# Side-chain requirements of a minibinder against a bacterial DUF559 domain-containing protein

The surface that the binder covers on its target, a bacterial DUF559 domain-containing protein, has three parts. An N-terminal helix presents hydrophobic side chains bordered by charged ones, a neighbouring strand offers backbone hydrogen bonds, and a later helix adds an aromatic and aliphatic patch.

Target sequence: MSLSQSKKLRFIAKELCRELRKNSTHSERILWEIVRNRKLNGFKINRQFPIFYDLNGVENFFIADFYCHQKKLVIEIDGGYHQRQIDYDKIRTEIINSLGIKVIRFKNEEIENNLKDVLNKIKNELQYT

Starting binder, 71 residues: RFKGAHFFDLGVKITLEQVDAAFDVLYDFLQAKRAGKLTPAKKAEIRKEYLKVRQYFPPEIQEYIEEVLNQ

This is the structural model for those sequences.
Amino acid sequence: MSLSQSKKLRFIAKELCRELRKNSTHSERILWEIVRNRKLNGFKINRQFPIFYDLNGVENFFIADFYCHQKKLVIEIDGGYHQRQIDYDKIRTEIINSLGIKVIRFKNEEIENNLKDVLNKIKNELQYT
Amino acid sequence: RFKGAHFFDLGVKITLEQVDAAFDVLYDFLQAKRAGKLTPAKKAEIRKEYLKVRQYFPPEIQEYIEEVLNQ
Repeated sequence: MSLSQSKKLRFIAKELCRELRKNSTHSERILWEIVRNRKLNGFKINRQFPIFYDLNGVENFFIADFYCHQKKLVIEIDGGYHQRQIDYDKIRTEIINSLGIKVIRFKNEEIENNLKDVLNKIKNELQYT
Repeated sequence: RFKGAHFFDLGVKITLEQVDAAFDVLYDFLQAKRAGKLTPAKKAEIRKEYLKVRQYFPPEIQEYIEEVLNQ
């Protein structure tokens, strides 16, 4: 018995997000401990959250490192990129922005070494978006 | 890692039939992994179908699938 294509895609996204949560990086764990359970100014911030979109009849998704739905804000931790990943990020950002979602990005080193500045920027975005 | 991954490379032309085939392979792989049913025979079966659609997955997903299938 075959599932509809939409149900298959949602299962795929759910399982990939589950795997990402099991294998969190150090920077992801640092930020998660601060934002989980509404600890950052009462905002609900999800981690490893799937966002679905349809482009030219092709259903697809991206997995946000952190997402605040209330403010339509994606927070990404950039690490370990090679050149092909950079090209994907440009197209990805255009699609995300077309959904009315803003993306801010931090390097692993910023989270590990300049966490106060990272949190101030996140708080500012949550307050004014 | 699947960080920020789009399931398909948006700069590569792909037909709806190819999209369906790629989703079928990934679905079968993840369902078998979730169920604890990635026997050597099942891995070999999935590997055959995966190689037909490998180019349509982002590099991070390719790495993940191959890592698991080669355990």

The binder's first helix lies along the target's N-terminal helix, where binder F23, L26, Y27 and L30 gather around target I12. The binder's N-terminal loop reaches across target N60 and F61 towards Y88, I91 and I95, while its third helix brings Y64 against target L16 and E19.

All complexes described here are computed models, and the binding outcomes drawn from them are predictions, not measurements. Each variant is compared with the template, meaning the best design up to that point, and mutations always refer to the binder.

## The target's N-terminal helix and its charged borders

For D24S+L30H, the predicted verdict on binding is a large deterioration, and the starting design remains the template. Both positions lie in the binder's first helix, where D24 forms a salt bridge with target K8 and L30 rests against target I12, E15 and L16. The variant cannot be placed reliably on the target, so its contacts are unknown. Removing a charge pair and putting a polar ring on a largely hydrophobic patch could each be costly, but their effects cannot be separated.

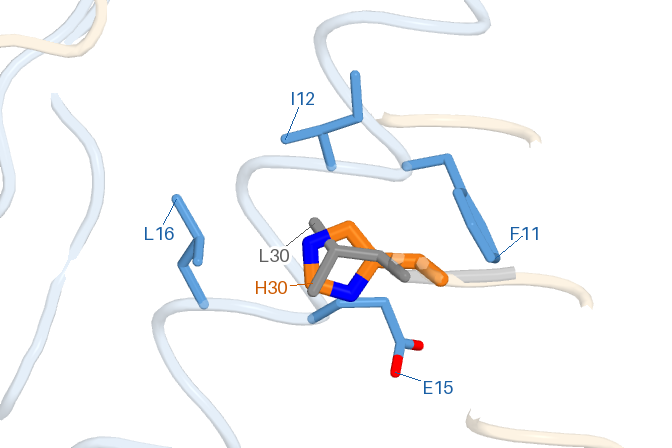
L30H beside target F11, I12, E15 and L16, with the old side chain in gray, the new one in orange and target residues in blue. The close-ups each come from a single predicted structure, whose polar contacts are dashed; a bond that most other predictions lack is treated as absent in the text.

Consider next R34S, which is predicted to make little difference to binding and is not retained. In the binder's first helix, R34 lies against target E15 and forms a salt bridge with it, but also sits near the positive charge of target R18. Serine only grazes target F11 and E15, and binder F23 loses contact with target Q5. Giving up an attraction and a repulsion together may roughly balance.

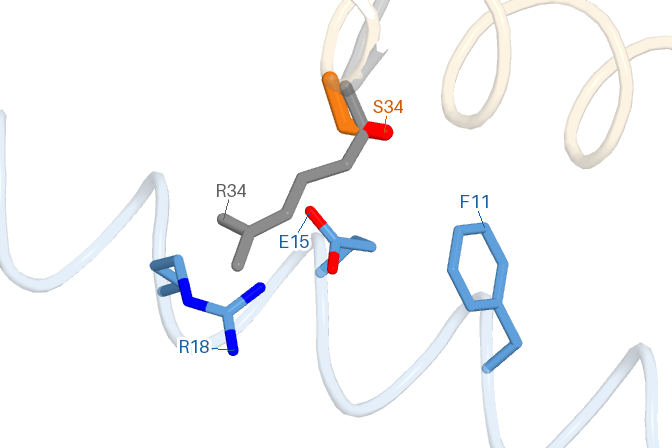
R34S with target F11, E15 and R18.

Predicted affinity after L16E+D24E is essentially unchanged, so the template stands. In the first helix, binder L16 only brushes target G57 and V58, and its replacement finds no lasting partner. Glutamate at position 24 keeps the salt bridge to target K8 and also lies against that side chain. A peripheral change combined with a conservative one plausibly explains the tolerance, although binder F7 loses its backbone hydrogen bond to target N60 and binder F23 its contact with target Q5.

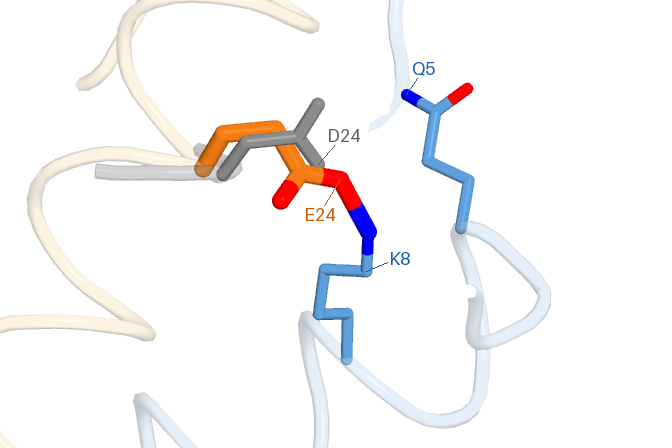
D24E with target Q5 and K8.

Y64R leaves the binder's modelled hold on the target looser than the template's, and is set aside. The third-helix tyrosine covers both target L16 and E19, whereas arginine forms a salt bridge with E19 and abandons the leucine. The new charge pair apparently does not repay the loss of aromatic packing. The contact between binder F23 and target Q5 also lapses, but it does so in neutral variants too.

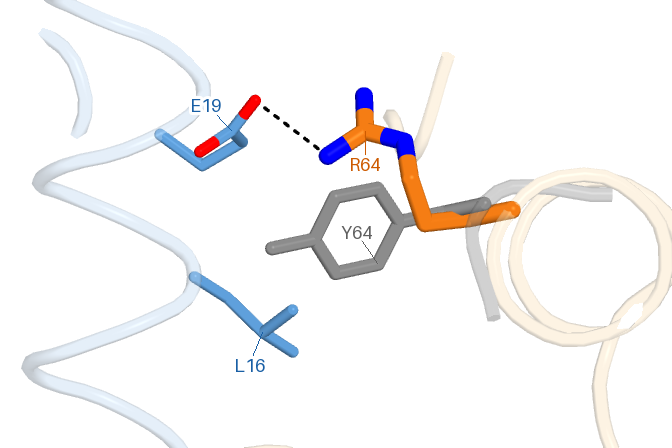
Y64R with target L16 and E19.

## The binder's N-terminal loop and first helix

The computed verdict on R1V+H6R is weaker binding, and neither loop mutation is kept. Binder R1 hydrogen-bonds to the backbone of target N23 and touches S24, while valine makes no stable contact. Binder H6 rests on target Y53; arginine instead hydrogen-bonds to that residue and leans on target Y88. The binder also shifts on the target, and its F7 loses the backbone hydrogen bond to target N60. The loop seems less well seated, though either mutation could be responsible.

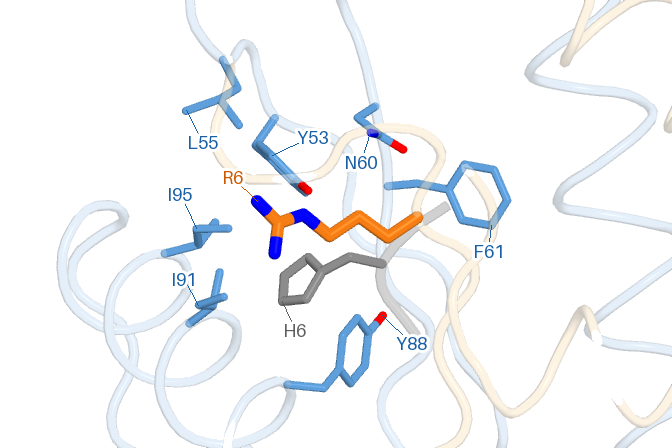
H6R among target residues including Y53, N60, F61 and Y88.

Turning to L26M, the prediction is that it greatly helps binding, and this variant becomes the template. Leucine and methionine at this first-helix position both contact target I12, so the local contacts do not explain the size of the gain. The differences appear in the loop, where binder K3 gains a salt bridge with target E28 and contacts with target L20 and G80, while binder L10 loses target I91. The flexible, unbranched methionine may let helix and loop settle more favourably together.

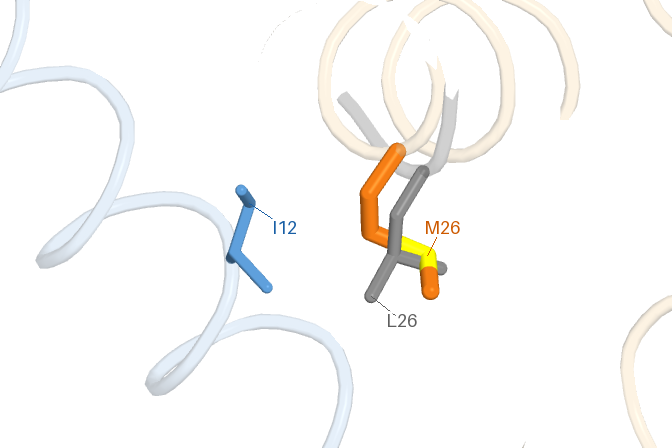
L26M with target I12.

Expected affinity after D20L is reduced, and the template keeps its aspartate. Both side chains lie against target Q5 from the binder's first helix, but leucine cannot hydrogen-bond to the glutamine amide and may suit this polar site less well. Elsewhere, binder G4 loses its backbone pairing with target I63, and binder K3 and E60 lose target G80 and Y81, respectively. New contacts from binder H6 to target Y88 and binder L10 to target I91 apparently do not compensate.

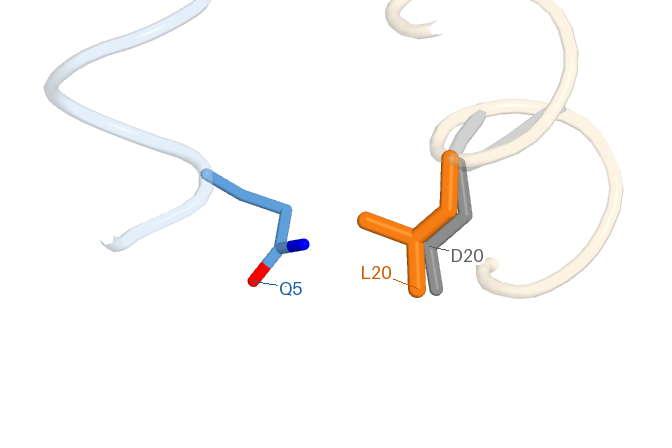
D20L with target Q5.

L10E loosens the predicted grip on the target and is not carried forward. In the current template, this loop leucine nestles against target Y88, R92 and I95. Glutamate hydrogen-bonds to target Y53 and lies against I91 and I95, probably at the cost of partly burying a charge beside hydrophobic groups. Binder K3 also loses its interactions with target L20, E28 and G80, although binder M26 now reaches target L16.

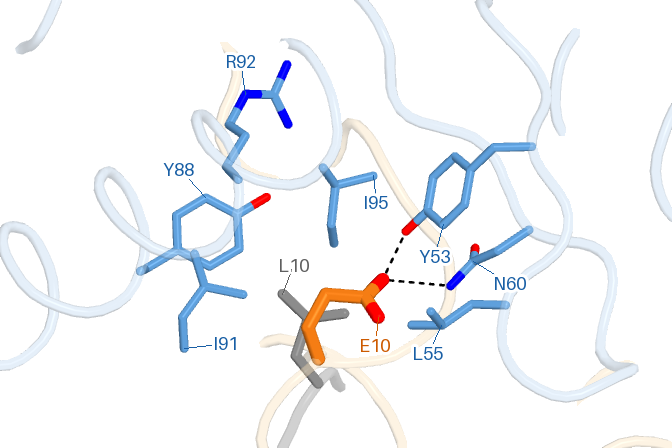
L10E among target residues including Y53, Y88, I91, R92 and I95.

For R34Y, the modelled verdict is poorer binding, so arginine stays. Tyrosine gives up the salt bridge to target E15 and makes only glancing contact with E15 and R18. Since serine loses the same bridge without penalty, that loss alone is an unconvincing explanation. Binder E60 also loses its contacts with target Y81 and H82, including a hydrogen bond, which may contribute, though the link to position 34 is unclear.

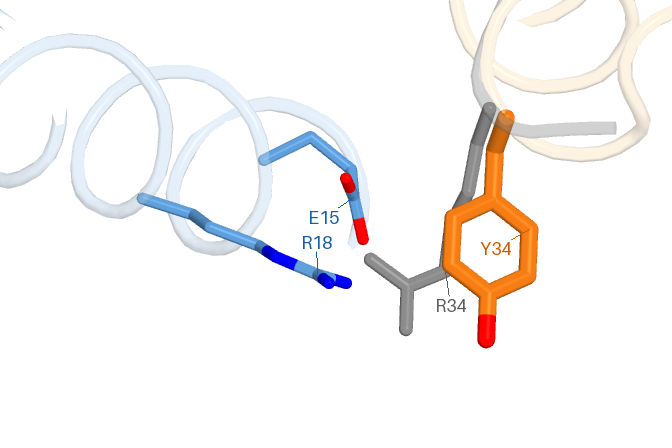
R34Y with target E15 and R18.

The pair F2I+Y27V is expected to leave binding much as it is, and is not adopted. In the loop, isoleucine keeps the phenylalanine's contacts with target L16 and L20 but not those with E19 and I63. In the first helix, valine preserves the tyrosine's contacts with target K8 and F11 and adds I12. Binder F23 gains target K8, while binder K3 loses target G80. Smaller hydrophobic side chains thus appear adequate at these positions, at least in combination.

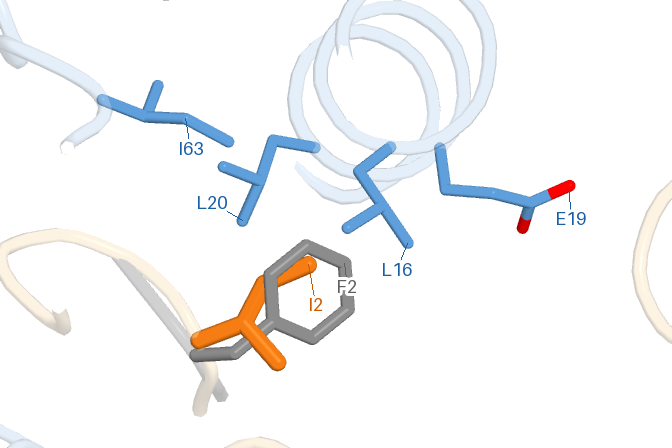
F2I with target L16, E19, L20 and I63.

## The target's strand and the region around its later helix

Computed affinity after E60K is lower, and the mutation is discarded. From the binder's third helix, E60 lies against target Y81 and H82 and hydrogen-bonds to the H82 backbone, whereas lysine merely skims target Q85. The loop changes too: binder H6 and L10 gain contacts with target Y88 and I91, but binder K3 loses packing and G4 loses its backbone pairing with target I63. Lysine cannot replace a carboxylate as a hydrogen-bond acceptor, which may account for part of the decline.

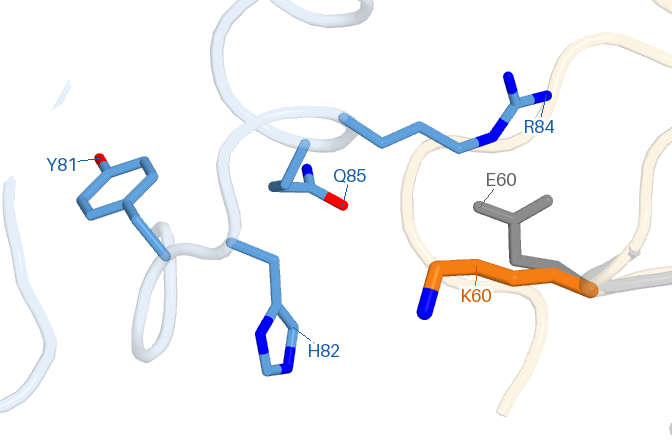
E60K with target Y81, H82, R84 and Q85.

F7L+F23L tightens the predicted hold on the target, and both mutations join L26M in the template. In the loop, leucine at position 7 gives up target L9 and L16 but retains I12 and F61, along with its backbone hydrogen bonds to N60 and F61. In the first helix, leucine at position 23 keeps target Q5 and L9 and releases M1.

New hydrogen bonds run from the backbones of binder A5, L10 and D20 to target I63, Y88 and Q5, respectively, while binder K3 and F8 shed some packing. The smaller side chains may allow the main chain to fit the target more closely, but neither mutation can be credited alone.

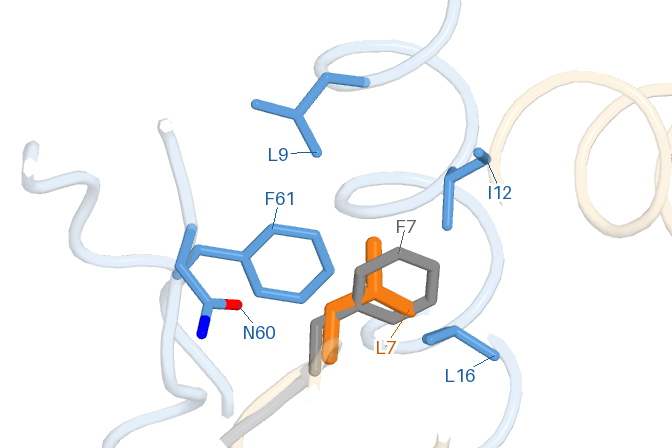
F7L with target L9, I12, L16, N60 and F61.

The predicted verdict on L10P+P58S is steady binding, and the template is unchanged. Proline at loop position 10 has no backbone NH and loses the hydrogen bond to target Y88, yet still covers Y88 and I95, exchanging R92 for I91. Position 58, just before the binder's third helix, trades one faint contact, target R84, for another, Y88. Several polar links elsewhere disappear, including the salt bridge from binder D9 to target R84, while the first helix gains contacts. Continued nonpolar coverage may be why proline is tolerated here when glutamate is not.

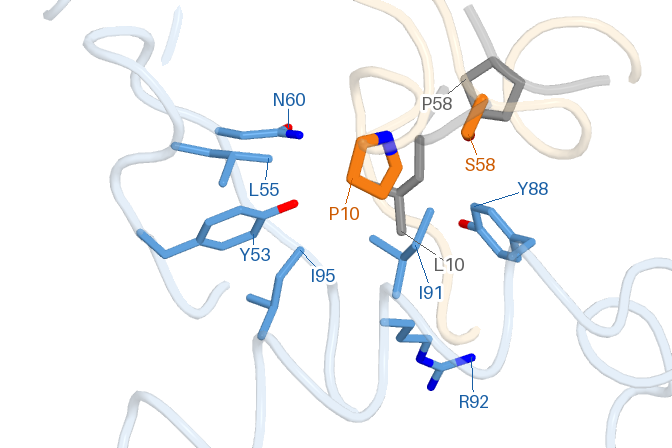
L10P+P58S, with target residues including Y53, Y88, I91, R92 and I95.

## The flanks of the binder's first helix

Consider now L16V, which has no appreciable effect on modelled binding and is not retained. Binder L16 lies only lightly against target G57 and V58, and valine just reaches G57. Binder E60 gains a contact with target H82, without evident benefit. As with the earlier glutamate substitution, the result suggests that this position contributes little to the interface.

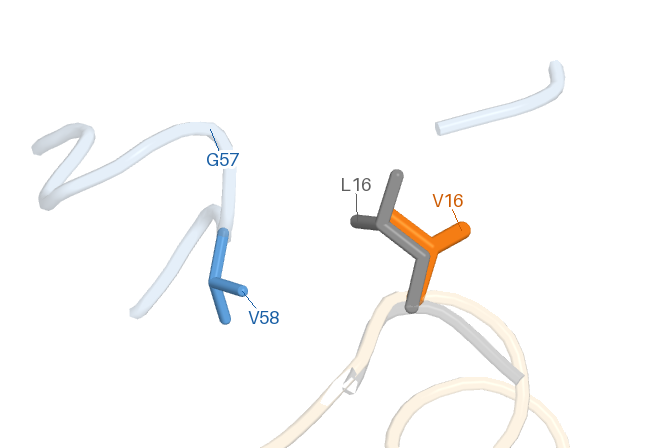
L16V with target G57 and V58.

Predicted affinity after R34W is about the same, and the template stands. Tryptophan replaces the salt bridge to target E15 with marginal contacts to E15 and R18. Binder L16 gains target V58, and binder L10 loses its hydrogen bond to target Y88. Tolerance of so large a ring argues against bulk alone as the cause of the tyrosine result, although the two are tested on different templates.

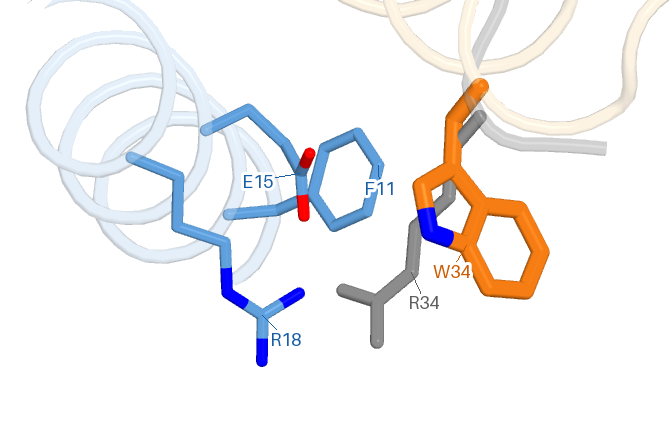
R34W with target F11, E15 and R18.

R34Q leaves the computed hold on the target as it was, and is not carried forward. Glutamine still lies against target E15, but has neither the salt bridge nor a positive charge next to target R18. Together with serine and tryptophan, it suggests that arginine brings little net benefit between these opposing charges.

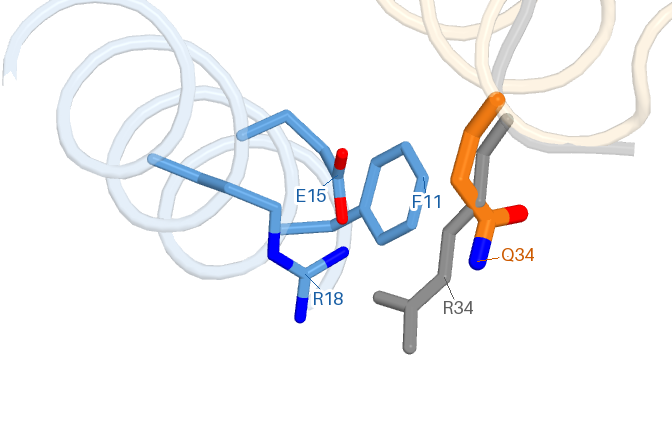
R34Q with target F11, E15 and R18.

For L23M, the predicted verdict is no real change in binding, so leucine remains. Methionine keeps the contacts with target Q5 and L9 and extends to M1, K8 and I12. However, binder L10 and D20 lose their backbone hydrogen bonds to target Y88 and Q5, and binder F2 loses target I63. The wider local packing may be offset by a poorer fit elsewhere.

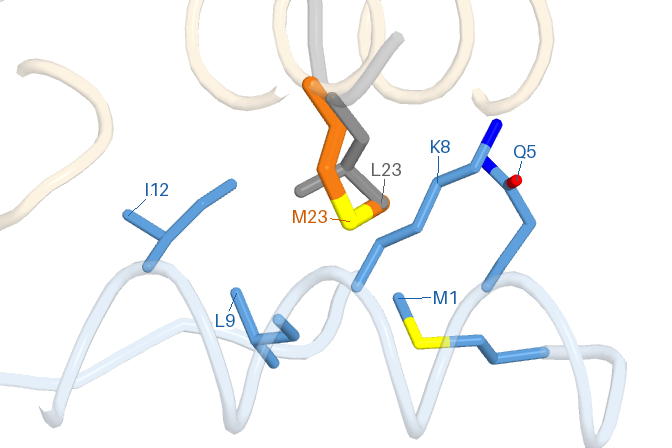
L23M with target M1, Q5, K8, L9 and I12.

## The interface as a whole

The best design of the series is F7L+F23L+L26M, which is predicted to bind far better than the starting binder.

Its sequence is: RFKGAHLFDLGVKITLEQVDAALDVMYDFLQAKRAGKLTPAKKAEIRKEYLKVRQYFPPEIQEYIEEVLNQ

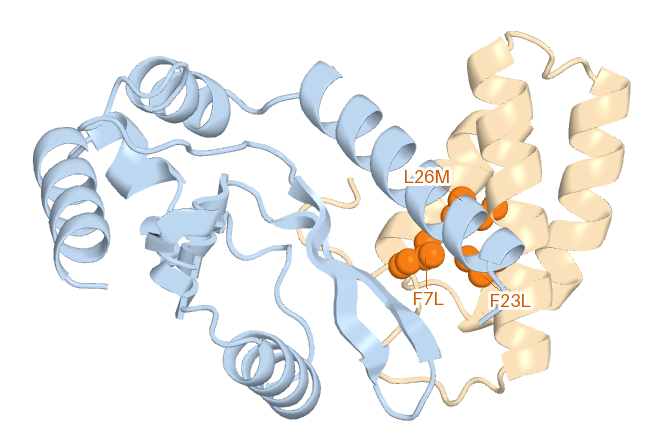
The whole final complex, with the target in pale blue, the binder in pale orange and side chains that differ from the start as orange spheres.

The predictions favour a hydrophobic face against target L9, F11, I12 and L16, supplied by binder positions 23, 26, 27, 30 and 64. Methionine at 26 is the clearest single preference. Leucine or methionine serves at 23, tyrosine is preferred to arginine at 64, and leucine is the prudent choice at 30. Along the borders of this face, the models pair an acidic side chain at 24 with target K8 and lysine at 33 with target E19, and favour aspartate over leucine at 20, beside target Q5.

In the binder's loop, the favoured arrangement pairs the backbones of A5 and L7 with target I63 and F61, places nonpolar side chains at 2, 7 and 10, and directs K3 towards target E28 and D65. Leucine at 7 is supported only jointly with leucine at 23. Binder positions 16, 34 and 58 appear more permissive, apart from tyrosine at 34. The predictions argue against glutamate at 10, lysine at 60, and the combinations R1V+H6R and especially D24S+L30H. Overall, they favour side chains that cover the target's hydrophobic patches while leaving the binder's backbone able to hydrogen-bond along the target's strand.